Target, superoxide reductase from Bacteroidota (possibly one domain of it): MPRLFTYTDFAGGSDKVRAYADKHTPVIICDMEAERDTPFQAKVRIGMSIKHPNTSEHHFEYIQLWNLETLVGEVKLSCGSYGNNPIQIETVFTFIPKVSMRLTALAYCNKHGLWRSEEIFIKVYDKS
Starting binder, a nanobody numbered straight along the chain shown: DVQLVESGGGLVQPGGSLRLSCAASESILSFSQAAWYRQGPGEQRELVAVITRSGLQIYADSVKGRFTISRDNAKNMVYLLMSNLRPEDTAVYYCNRSSSSPWGQGTQVTVSS

Every verdict on binding here rests on a computed estimate of the interface, and the structures are modelled too; nothing has been measured.

Trial 1 makes S54->G+S99->Y, which is predicted to diminish binding sharply, so the parent stays the starting design. In the parent, S54 in CDR2 hydrogen-bonds the target's E118, while S99 in CDR3 bonds D31 through both its backbone and its side chain. With both mutations in place, the model finds no dependable placement for the binder. Tyrosine is far bulkier than serine, and may be too large for the spot beside D31.

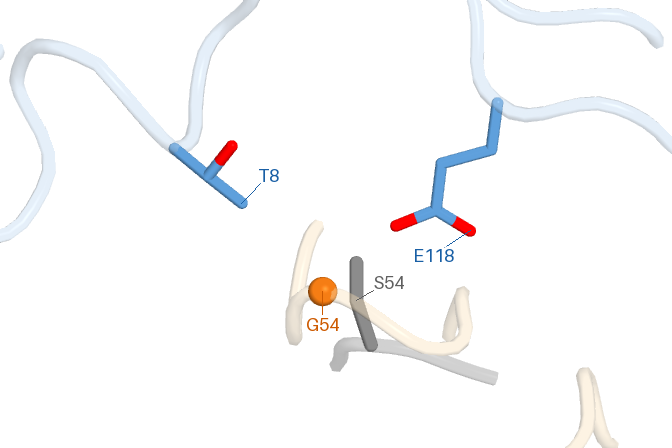
S54->G near the target's T8 and E118, with the old side chain gray, the new one orange and the target's residues blue. Throughout, dashed lines are the polar contacts of just the one model drawn; the text goes by what most predictions agree on, which may be fewer bonds.

In trial 2 the parent takes T52->P+L56->K+S98->N, and the combination is predicted to diminish binding sharply. The parent is kept. Its T52 hydrogen-bonds E118, L56 lies against Y7 and M48 of the target, and S98 rests on D31. None of these contacts can be confirmed in the variant, whose docking is uncertain. A likely contributor is L56->K, which puts a charge where an oily side chain meets largely nonpolar neighbors.

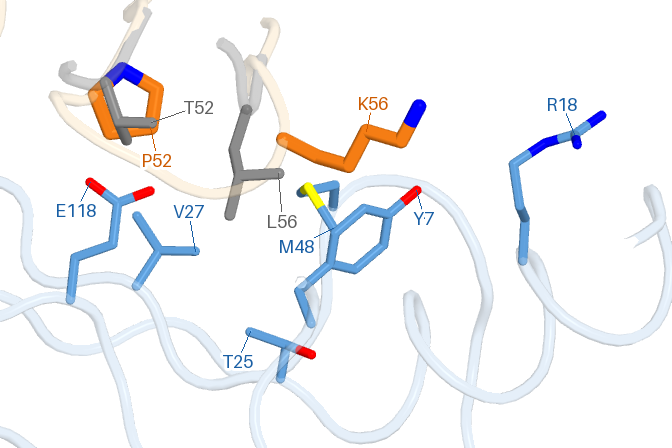
L56->K and T52->P laid onto the parent's pose, near the target's Y7, V27, M48 and E118.

Trial 3 pairs R53->P with L56->F, both in CDR2, and is also predicted to diminish binding sharply. The parent does not change. R53 only grazes E118 there, whereas L56 is in firm contact with Y7 and M48. The variant's position on the target is unreliable. Phenylalanine is as nonpolar as leucine but larger, so size may be the difficulty at 56, though proline at 53 could equally be responsible.

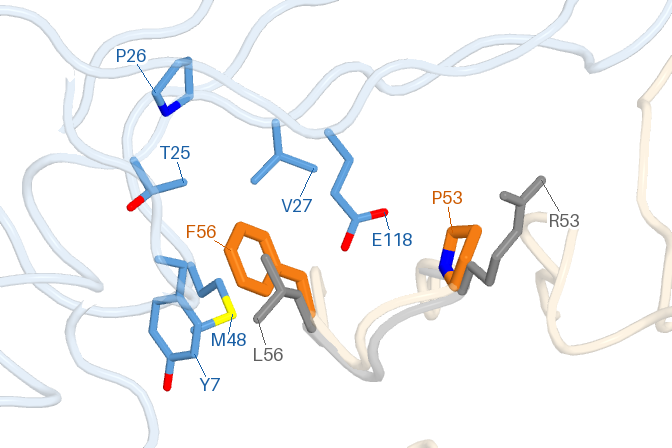
L56->F and R53->P near the target's Y7, T25, V27, M48 and E118.

R53->D+Q57->Y is trial 4, and binding is again predicted to diminish sharply, leaving the parent in place. Neither residue does much in the parent: R53 skims E118 and Q57 skims M48. The model cannot seat the variant with confidence. Aspartate at 53 would bring a negative charge toward the target's own negative E118, which probably does not help.

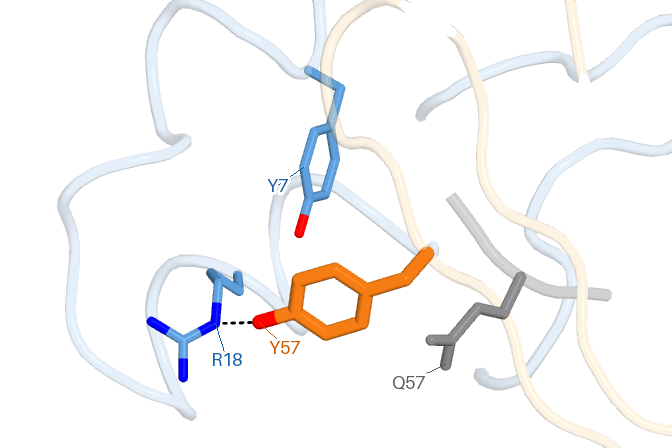
Q57->Y near the target's Y7 and R18.

Trial 5 rewrites much of CDR3 with S98->G+S99->N+S101->R, and this is predicted to boost binding. All three mutations carry forward in a new parent. G98 now pairs backbone to backbone with M32, N99 keeps a side-chain hydrogen bond to D31 and also rests on it, and R101 forms a salt bridge with E33 while lying against E33 and Y125. R97 gives up its own salt bridge with E33, and S32 loses its bond to F121. The positive charge of R101 beside negative E33 is a plausible source of the gain, but the three mutations are not separated.

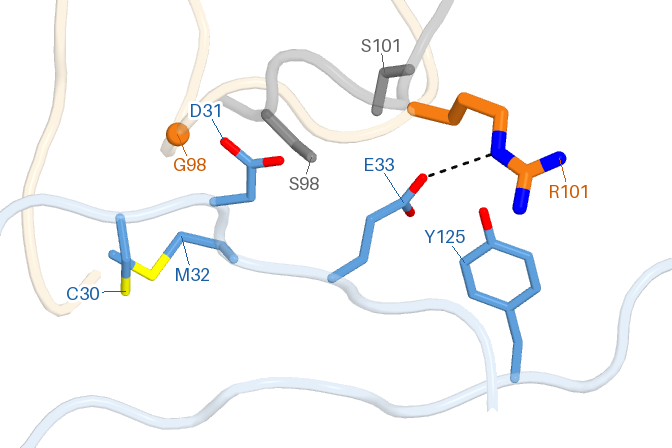
S98->G and S101->R near the target's D31, M32, E33 and Y125.

Against this new parent, trial 6 tries S54->N+L56->N and is predicted to diminish binding sharply. The parent stands. S54 now bonds E118 through both backbone and side chain, and L56 reaches Y7, D22, T25, V27 and M48. The variant yields no trustworthy pose. Asparagine's polar side chain is probably a poor substitute for leucine against Y7 and V27.

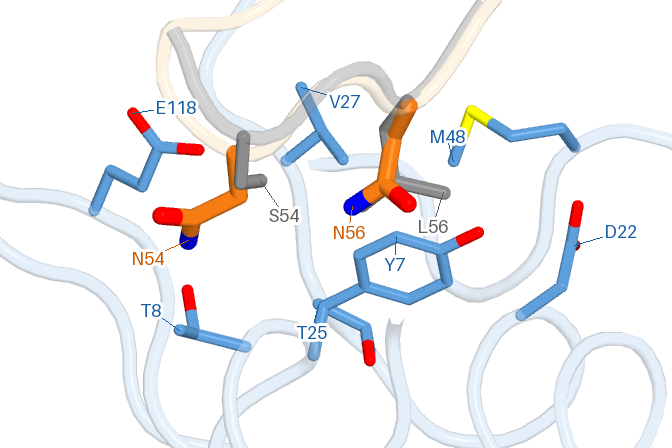
L56->N and S54->N laid onto the parent's pose, near the target's Y7, D22, V27, M48 and E118.

Trial 7 applies Q57->T+I58->V, at the end of CDR2, and is predicted to boost binding. Both mutations join the parent. The direct contacts do not grow: T57 sits at the edge of S49, and V58 keeps V27 but gives up I29 and M48. Around them, V50 settles on I29, T52 drops its bond to E118, and the framework residue K64 leaves the like-charged R45 to hydrogen-bond the backbone of M48. Relief of that repulsion may be part of the gain.

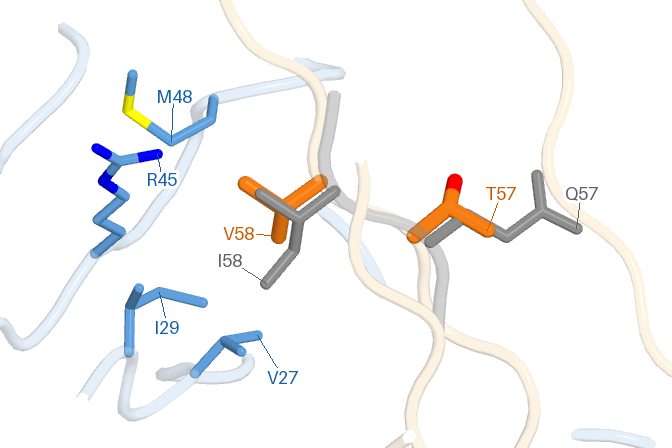
I58->V and Q57->T near the target's V27, I29, R45 and M48.

With S54->F+G55->W, trial 8 is predicted to leave binding essentially unchanged, and the parent is retained. F54 loses both hydrogen bonds to E118 but lies on Y7 and T8, while W55, replacing a glycine that hardly meets Y7, covers R18 and A21. Elsewhere, V50 and V58 lose their contacts with I29 and V27. The new aromatic surface may roughly offset what is lost, which suggests that the serine's bonds to E118 can be replaced.

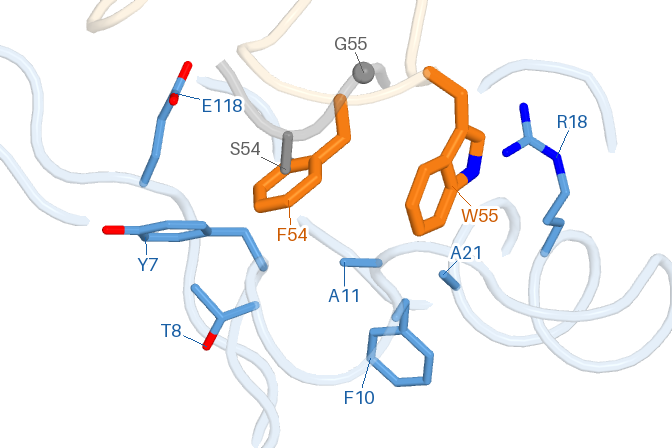
S54->F and G55->W near the target's Y7, T8, R18, A21 and E118.

Trial 9, S54->R+S100->G+R101->K, is predicted to diminish binding sharply, and the parent remains. In it, S54 bonds E118, S100 touches M32 and E33, and R101 holds its salt bridge with E33. The variant has no settled pose. Charge does not explain the drop, since R54 would face a negative residue and K101 keeps the positive charge; the cause stays open.

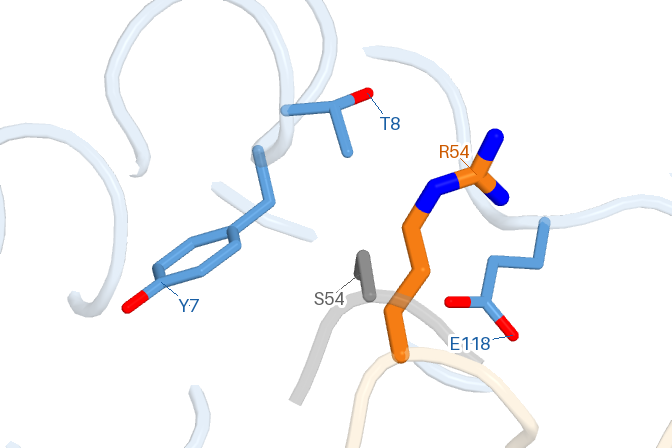
S54->R near the target's Y7, T8 and E118.

Trial 10 combines L56->F in CDR2 with G98->L in CDR3, a pair predicted to diminish binding sharply. The parent is unchanged. L56 is in contact with Y7, D22, T25 and V27, and G98 makes its backbone pairing with M32. Neither arrangement can be relied on in the variant. Both mutations add bulk at close contacts, which may be the common problem.

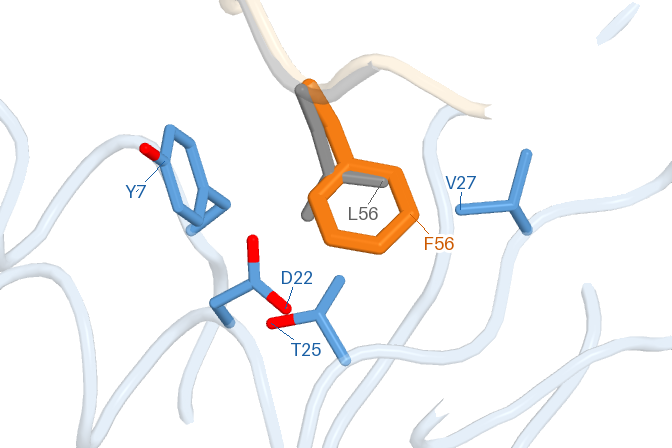
L56->F laid onto the parent's pose, near the target's Y7, D22, T25 and V27.

R97->K+G98->N, trial 11, is predicted to diminish binding sharply too, so the parent holds its place. This time the variant docks clearly enough to read. K97 is as marginal against M32 as R97 was. N98 exchanges the backbone pairing with M32 for a side-chain hydrogen bond to the backbone of C30, and lies on M32. S32 loses I120 and Q33 loses its contact with M32. The added side chain at 98 may disturb its neighbors more than its new bond repays.

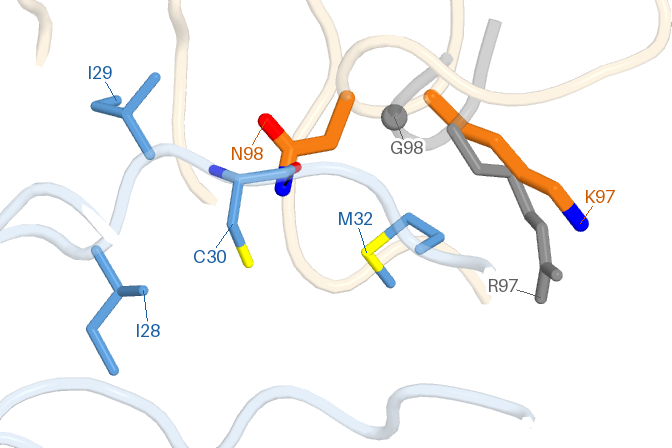
G98->N and R97->K near the target's I28, I29, C30 and M32.

Trial 12 makes L29->F+A34->M in CDR1 and is predicted to boost binding. Both enter the parent. Neither position steadily touches the target before or after, so direct contacts do not explain the gain; an effect within the nanobody itself is possible. Around them, T52 comes to rest on V27, and R97 now lies on M32 and hydrogen-bonds its backbone. S32 loses I120, which evidently does not prevent the improvement.

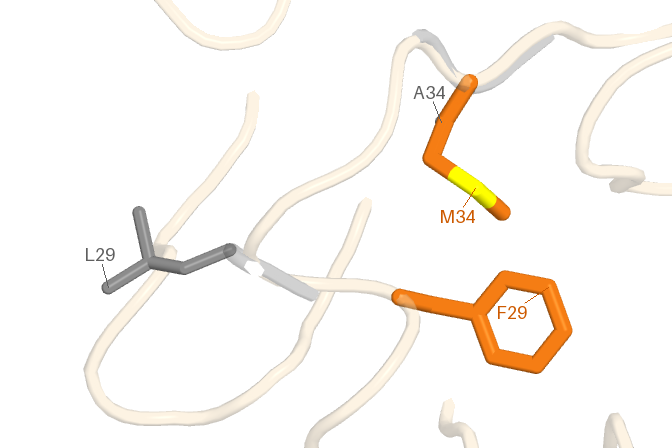
L29->F and A34->M, with the old binder laid onto the new pose and no target residue close enough to draw.

Trial 13 tests Q33->M+G98->A+N99->R, predicted to diminish binding sharply; the parent is kept. Its Q33 hydrogen-bonds the backbone of I28 and lies on M32, G98 pairs with M32, and N99 holds D31. The variant cannot be placed with confidence. Methionine has no polar group to replace glutamine's hydrogen bond, a probable but not isolated cost.

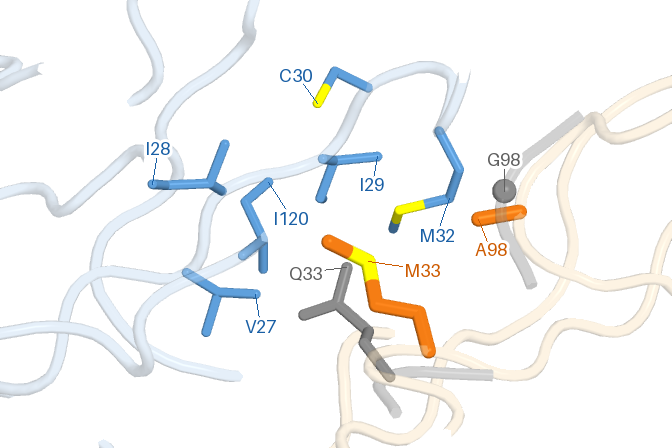
Q33->M and G98->A near the target's I28, C30, M32 and I120.

Q33->S+R97->I+S100->R forms trial 14, and it too is predicted to diminish binding sharply, with no change of parent. Besides Q33's contacts, the parent has R97 bonding the backbones of M32 and F121, and S100 against M32 and E33. The variant's pose is not dependable. Isoleucine cannot make the hydrogen bonds that R97 makes, which may account for some of the loss.

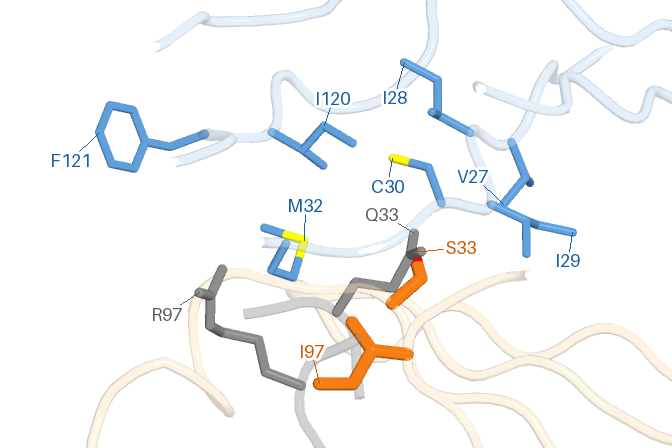
Q33->S and R97->I near the target's I28, M32, I120 and F121.

Trial 15 returns to CDR2 with R53->H+S54->R+L56->D, which is predicted to diminish binding sharply. The parent persists. There R53 bonds E118 through its backbone, S54 bonds it through backbone and side chain, and L56 meets Y7, D22, T25 and V27. The model loses a firm placement. D56 would set a negative charge among nonpolar contacts and near negative D22, a likely penalty.

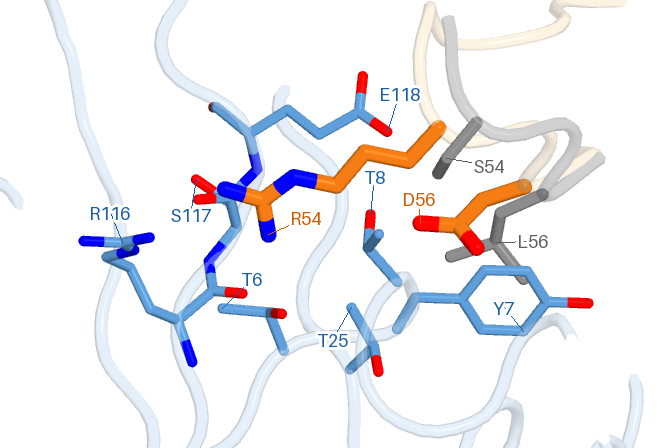
L56->D and S54->R laid onto the parent's pose, near the target's Y7, T8, T25 and E118.

R97->F+G98->K, trial 16, is predicted to diminish binding sharply, and the parent stays. The variant's pose is readable: K98 gains a salt bridge with E33, but F97 only skims M32, and the pairing of G98 with M32 is gone. V50, T52 and S100 also lose contacts with I29, V27 and M32. Phenylalanine cannot replace the arginine's hydrogen bonds, and the new salt bridge apparently does not compensate.

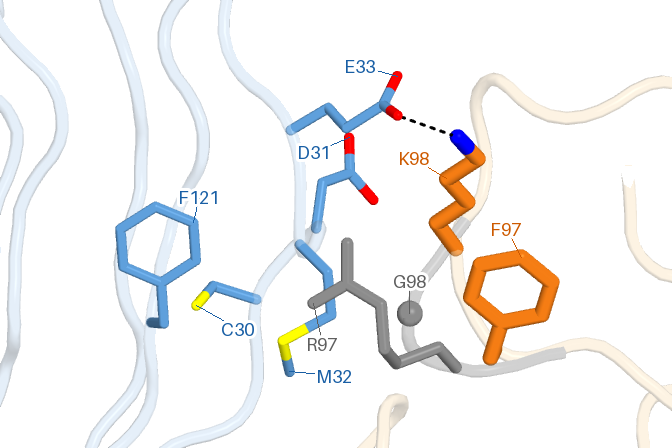
G98->K and R97->F near the target's D31, M32, E33 and F121.

The overall best is therefore the parent set in trial 12, predicted to bind far better than the starting design: DVQLVESGGGLVQPGGSLRLSCAASESIFSFSQMAWYRQGPGEQRELVAVITRSGLTVYADSVKGRFTISRDNAKNMVYLLMSNLRPEDTAVYYCNRGNSRPWGQGTQVTVSS

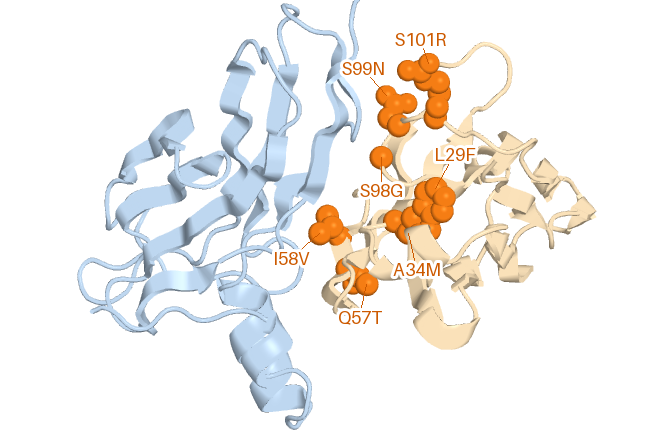
The whole final complex, target pale blue and binder pale orange, with side chains that differ from the start as orange spheres.

What the predictions favor on this target is a nonpolar CDR2 contact beside a polar, partly charged CDR3. Position 56 wants leucine against Y7, D22, T25 and V27: lysine, asparagine, aspartate and even phenylalanine all appear in sharply weaker variants, though always with other mutations. Nearby, V50 and V58 add small nonpolar contacts with I29 and V27. S54 suits E118, but aromatic residues at 54 and 55 together do about as well.

In CDR3, glycine at 98 pairs with M32, and every larger residue tried in its place, alanine included, comes with a sharp predicted loss. N99 suits D31, while R101 answers the negative charge of E33. R97 and Q33 serve best as long polar side chains that hydrogen-bond the target's backbone. Positions 29 and 34 matter without touching the target.

The things to avoid are charge or extra bulk at 56, side chains at 98, a negative charge at 53 facing E118, and nonpolar replacements at 33 or 97. Since every trial changes at least two residues, these remain leanings for single positions, not settled rules.